Substitutions in a minibinder against a bacterial protein required for attachment to host cells

Target sequence: MTAWVLVADASRARIFSADKSFSELQELQDFAHPESRLHEQSMQSDRPGRVFDSAGDGRHAMGKENPPKKHEATRFAKTLCEHINMGRARGDFEKLYIIAAPAFLGELRQGMNPTTQKAVVEEVSKNLATQSVEEIRAQLPQFL

Starting binder sequence: HSESLPVDEEARELLDEIRDSLPGGYDEEAVLALIRELVERAAAEGTSVVDVEVYVDPDLEYPLYLIIRFAPTRDRHRARARRRAAAQ

A model of the two together, with the target as the first chain:
């Protein structure tokens, strides 16, 4: 039976398939946000990734006048769930494994319909969205 | 051997296919950089990008997502044909 593996955080997601219990993962889809990716590269450069609530309100914000991450995370989760729900309805998979950053996992649960929720075999509360296929596979049961 | 496209050329072709779906004035260099990265990763894993779809939610500060679909390189032509048939 076909399994899908969703690996996600608030700004990116990857969907893999496996045709048999112990098959290698085959990447099917990548959901990517170009502007969020560039922003994350700046944060890796360690500039204002943990910028405090700086003054500047009322003039112009220092890139912080609108903290859109929570609202955008909710909308992104809904988009992902629409795709997952559609795949389940089409019979593209029977089993679903979810690996997601802890806060985002809750958003995903809210967006999945009952049929999709019944297909969920396991949830892993880790952010592995940028990890190799091998690292992702290691987080899953030996038999999928 | 020269039957495979260079990463830059493949990424630009994919960008060309979706350019009309991008909001006016959108940073095409950011889109190209992302597509190039995913083309490189796919090639390293023996896969090919077979579709790029633009999804826009104008109610968000960061309104644009790309949905990139992959298939094994040996199946890429069949996968592209199947994707186009499904898109009508």

All structures and binding effects described here are computed predictions, not experimental findings.

(1) The first variant carries Arg69→Met in the binder's second strand and is predicted to bind less well than the parent sequence. Methionine keeps arginine's packing against target Gln29 and also reaches target Phe31. However, the binder shifts, and its loop loses contacts with target Glu72 and Arg75, which may outweigh the local gain.

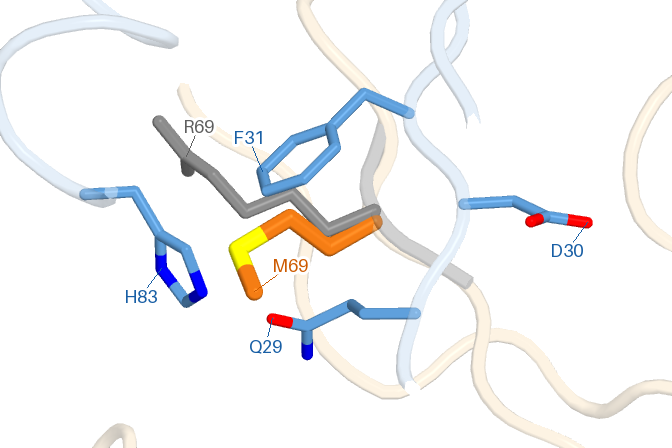
Arg69→Met near target Gln29 and Phe31, with the old binder overlaid on the new pose, the old side chain gray, the new one orange and target residues blue. Here and below, any dashes link polar atoms that lie close in one sampled model; the text follows the consensus of the predictions, so the two can differ.

(2) Glu61→Val likely leaves complex formation about the same. Valine removes a negative charge near target Glu72 and packs against that residue, but gives up contact with target Pro68. The loop's backbone hydrogen bond to Glu72 persists and may matter more than the side chain. Glu61 is retained.

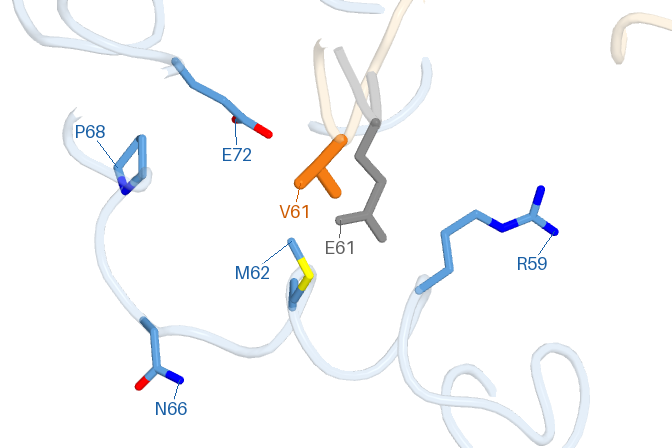
Glu61→Val with target Pro68 and Glu72.

(3) In this binder, Leu34→Phe, Tyr55→Ser and Phe70→Asn together sharply reduce predicted binding. No reliable binding arrangement emerges. In the parent sequence, Leu34 touches target Ala32, Pro34 and Arg37, Tyr55 meets target Thr79, and Phe70 lies along target Glu27 to Asp30. The loss cannot be assigned to any one substitution.

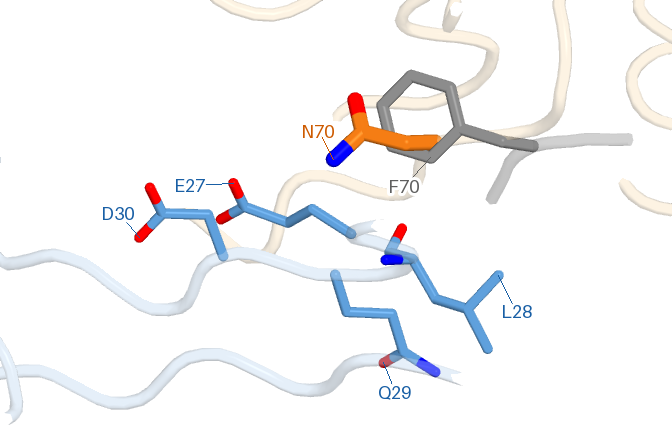
Phe70→Asn with target Glu27 to Asp30.

(4) Comparing Leu38→His, Ile68→Arg and Phe70→His with the parent sequence, the predicted advantage goes to the parent. His38 still meets target Asp30, but position 68 loses its backbone hydrogen bond to that residue, and His70 makes no lasting contact. The binder shifts, and the partial loss of pairing between binder and target strands probably contributes to the decline.

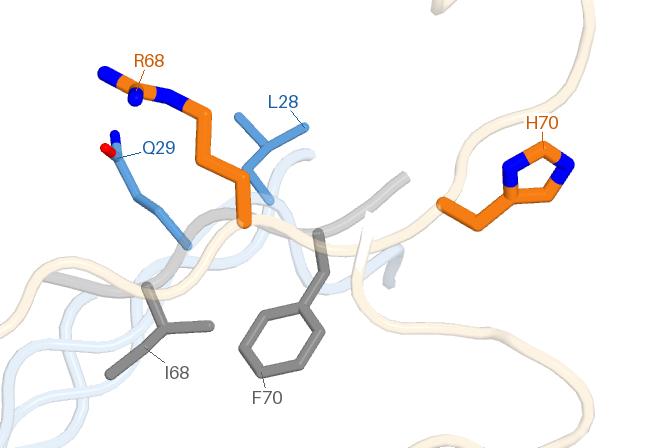
Ile68→Arg and Phe70→His near target Leu28 and Gln29, with the old binder overlaid on the new pose.

(5) Glu45→Gln and Leu60→Ser are modeled together and appear to impair binding. Gln45 replaces a like-charge approach to target Glu27 with a hydrogen bond to its backbone. Ser60, however, only grazes target Glu72, whereas leucine rests against both Glu72 and Arg75. A small polar residue may cover this helix surface poorly, although the two effects are not separated.

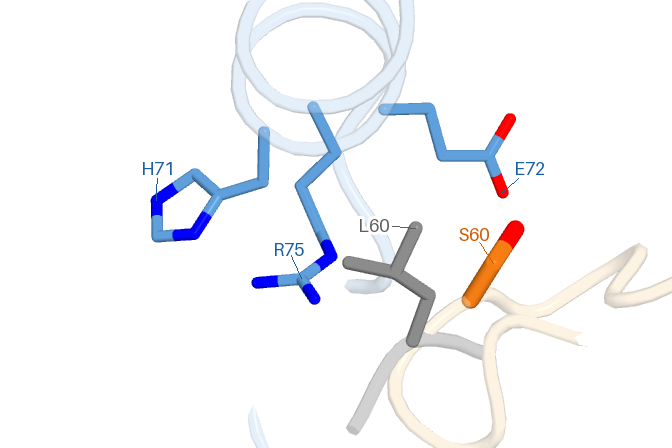
Leu60→Ser with target Glu72 and Arg75.

(6) Tyr55→Arg, Leu66→Glu and Ile67→Glu likely disfavor complex formation strongly, and the variant has no dependable placement on the target. In the parent sequence, Tyr55 contacts target Thr79, Leu66 packs against target Pro34 and pairs with the Ala32 backbone, and Ile67 meets target Phe31. Burying charges against these largely nonpolar surfaces is a plausible cause.

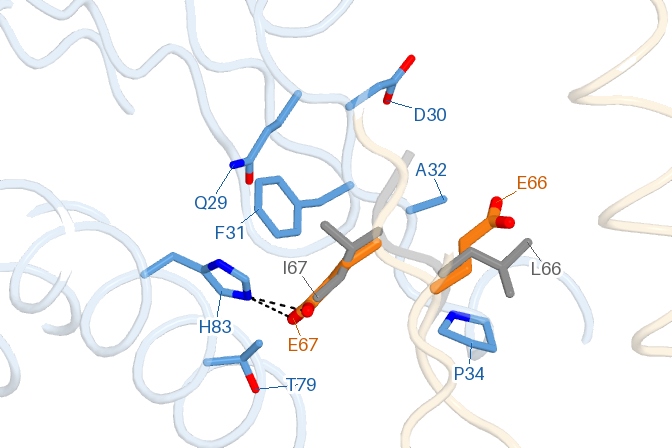
Leu66→Glu and Ile67→Glu with target Phe31, Ala32 and Pro34.

(7) Tyr65→Leu boosts predicted binding. Tyrosine contacts target His33 and Phe76, and leucine keeps these while adding Phe31 and Ala32. The compact, branched side chain seems to fit better between the target's strand and helix. Binder Arg69 also gains a hydrogen bond to target Gln29. This variant becomes the parent sequence.

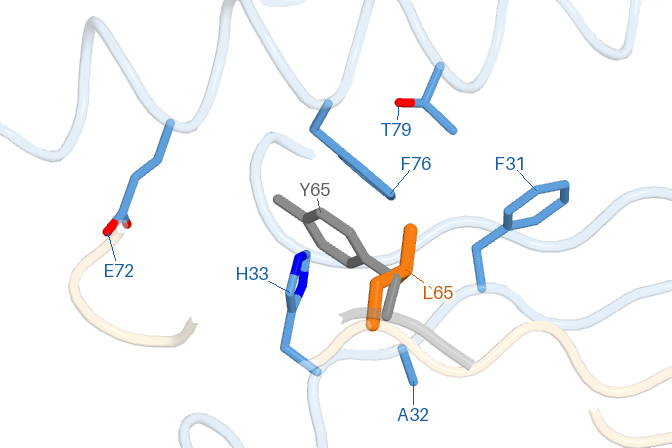
Tyr65→Leu with target Phe31, Ala32, His33 and Phe76.

(8) Between Leu64→Asp and the parent sequence, predicted binding favors the parent. Position 64 gains a backbone hydrogen bond to target His33 but no longer packs against target Pro34, and the preceding loop loses contacts with target Glu72. A carboxylate is probably a poor partner for the nonpolar proline ring.

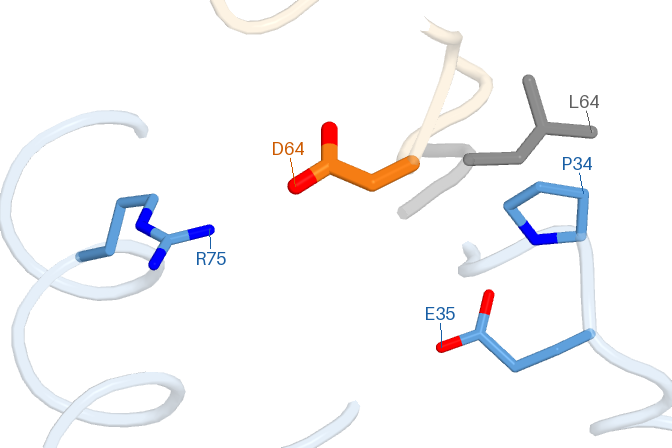
Leu64→Asp with target Pro34 and Glu35.

(9) The next model carries Phe70→Arg, which appears to impair binding severely. Arginine keeps the backbone hydrogen bond to target Leu28 and forms salt bridges with target Glu27 and Asp30, but loses phenylalanine's packing against Leu28, Gln29 and Asp30. Nonpolar coverage of this strand seems more valuable than charge pairing from position 70.

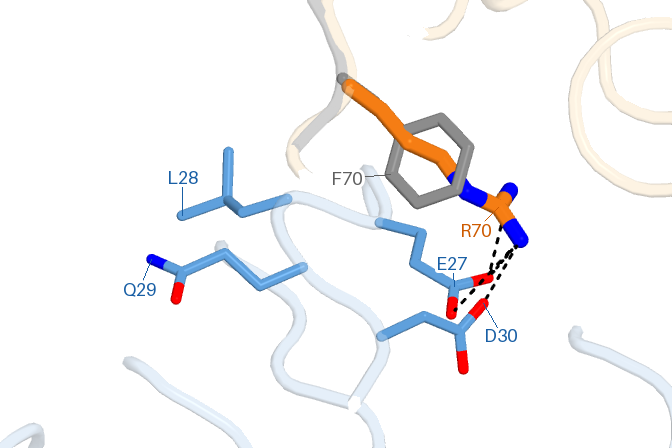
Phe70→Arg with target Glu27 to Asp30.

(10) Leu38→Arg with Thr47→Gln likely favors complex formation. Arg38, on the binder's second helix, retains leucine's packing against target Asp30 and adds a salt bridge. Gln47 hydrogen-bonds to the backbone of target Glu27, where threonine makes no persistent contact. Either could account for the gain, and both are added with Phe70 still in place. Both enter the parent sequence.

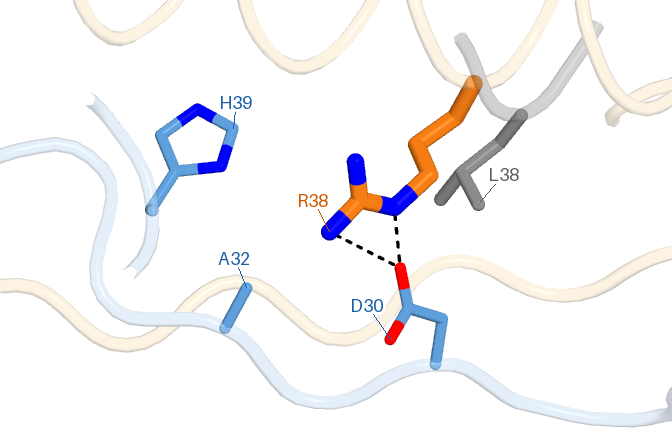
Leu38→Arg with target Asp30 and Ala32.

(11) Ala71→Val does not appreciably alter predicted binding. Neither side chain maintains contact with the target. The binder shifts and loses contacts with target Pro34, Glu35 and Ser36 at no evident cost. Ala71 is retained.

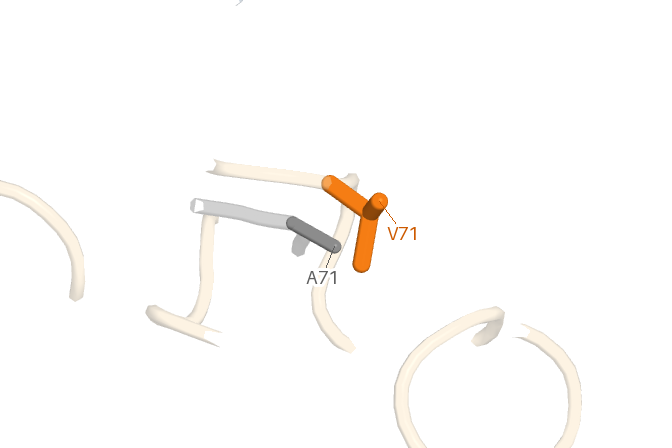
Ala71→Val, with no target residue close enough to be drawn.

(12) Set against the parent sequence, Arg41→Trp with Leu64→Val is roughly a tie in predicted binding. Trp41 removes a positive charge near target Arg14 but makes only marginal contact there. Val64 preserves leucine's packing against target Pro34, consistent with a preference for a nonpolar residue. Neither substitution is kept.

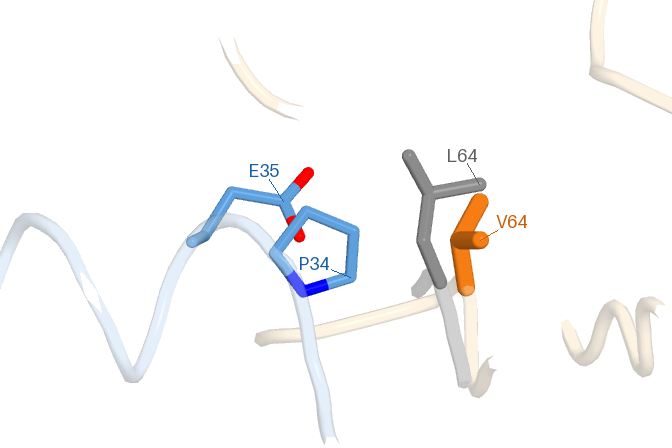
Leu64→Val with target Pro34 and Glu35.

(13) Phe70→Met, modeled alone, appears to leave binding essentially unaffected. Although the binder shifts, methionine keeps the backbone bond to target Leu28 and packs against target Glu27 and Gln29, covering less of the strand than phenylalanine. Together with the arginine result, this suggests that a large nonpolar side chain matters more than an aromatic ring. Phe70 is retained.

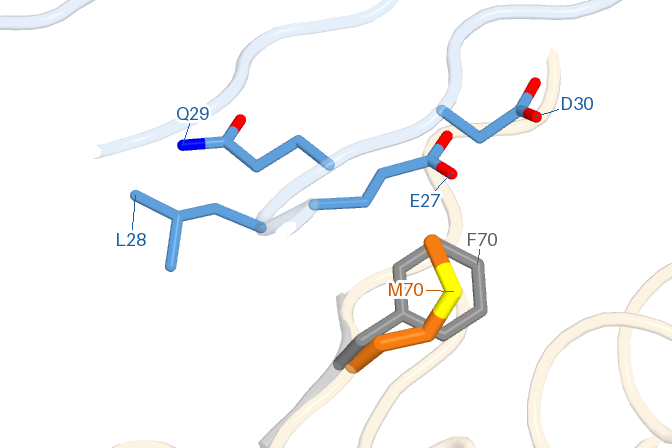
Phe70→Met with target Glu27 to Asp30.

(14) Val31→Phe with Leu65→Phe likely disfavors complex formation. Binder position 31 contacts target Pro34 with either side chain. Phe65 touches only target His33, whereas Leu65 also reaches Phe31, Ala32, Phe76 and Thr79. The narrower contact resembles that of the earlier tyrosine and suggests that aromatic rings fit poorly here, though Val31→Phe may contribute.

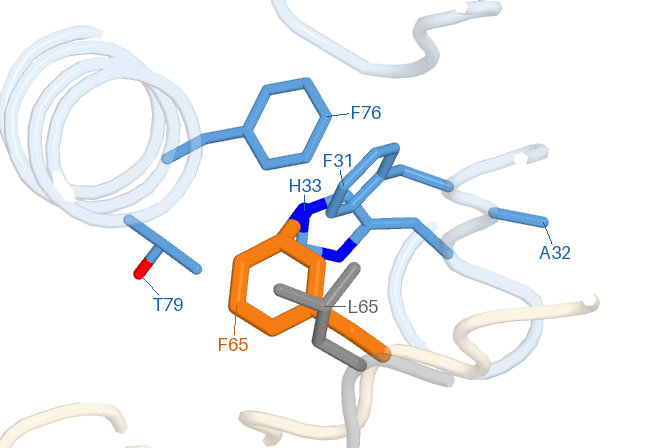
Leu65→Phe with target Phe31, His33, Phe76 and Thr79.

(15) Leu64→Asp combined with Leu66→Ile reduces predicted binding. Ile66 keeps leucine's backbone bond to target Ala32 and its packing against target Pro34. Asp64 again trades Pro34 packing for a backbone bond to target His33, and the binder shifts, drawing its Ala30 and Val31 off the proline. Since Leu64→Asp is unfavorable alone, it is the likelier cause.

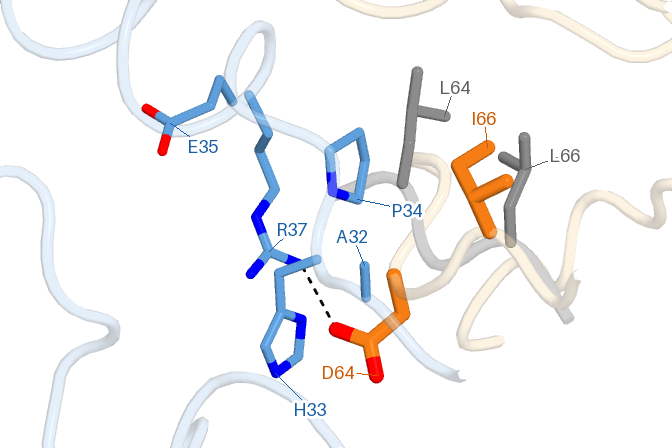
Leu64→Asp and Leu66→Ile with target Ala32, His33 and Pro34.

(16) Comparing Leu34→Val, Tyr55→Glu and Leu60→Met with the parent sequence, the predicted advantage goes to the variant. Val34 keeps contact with target Pro34 but gives up Ala32 and Met43. Glu55 exchanges packing against target Thr79 and His83 for a hydrogen bond to His83. Met60 extends from target Glu72 to Arg75, and binder Asp59 gains a salt bridge to Arg75. A better match to this target helix may explain the gain, but no substitution is isolated. All three are kept.

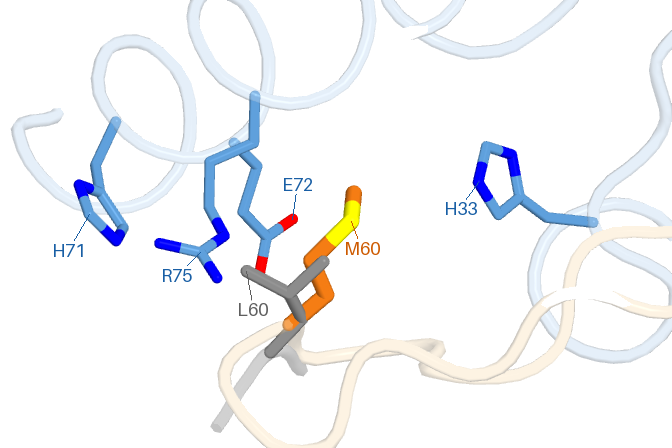
Leu60→Met with target Glu72 and Arg75.

Variant 16 is the best design overall and is predicted to bind far better than the starting binder, with a confidently modeled interface. It carries Leu34→Val, Leu38→Arg, Thr47→Gln, Tyr55→Glu, Leu60→Met and Tyr65→Leu.

Final binder sequence: HSESLPVDEEARELLDEIRDSLPGGYDEEAVLAVIRERVERAAAEGQSVVDVEVEVDPDMEYPLLLIIRFAPTRDRHRARARRRAAAQ

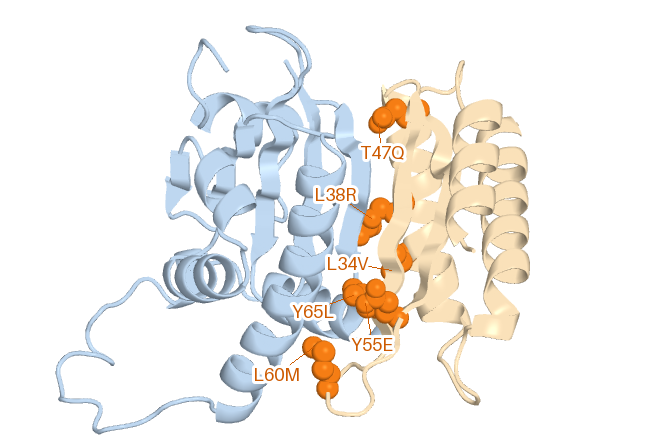
The final complex, with the target pale blue, the binder pale orange and side chains that differ from the start as orange spheres.

The predictions favor a binder that pairs with the target's strand, through backbone hydrogen bonds from binder positions 66, 68 and 70 to target Ala32, Asp30 and Leu28. Nonpolar side chains support this pairing. Position 70 suits phenylalanine or methionine, position 65 suits leucine against target Phe31, His33 and Phe76, and position 64 suits leucine or valine against target Pro34. Binder Leu66 and Ile67 add packing against target Pro34 and Phe31, respectively.

Around this core, the favored design uses polar partners: Arg38 for target Asp30, Gln47 for the target Glu27 backbone, Glu55 for target His83, and Asp57 and Asp59 for target Arg75. A long nonpolar residue at binder position 60 covers target Glu72 and Arg75. These peripheral preferences are less certain, because none is tested alone.

The predictions argue against charged residues at binder positions 64 and 70, even when they bring new hydrogen bonds or salt bridges, and against aromatic residues at 65 or methionine at 69. Variants with charges at 66 to 68 or serine at 60 also fare worse, although those substitutions appear only in combinations.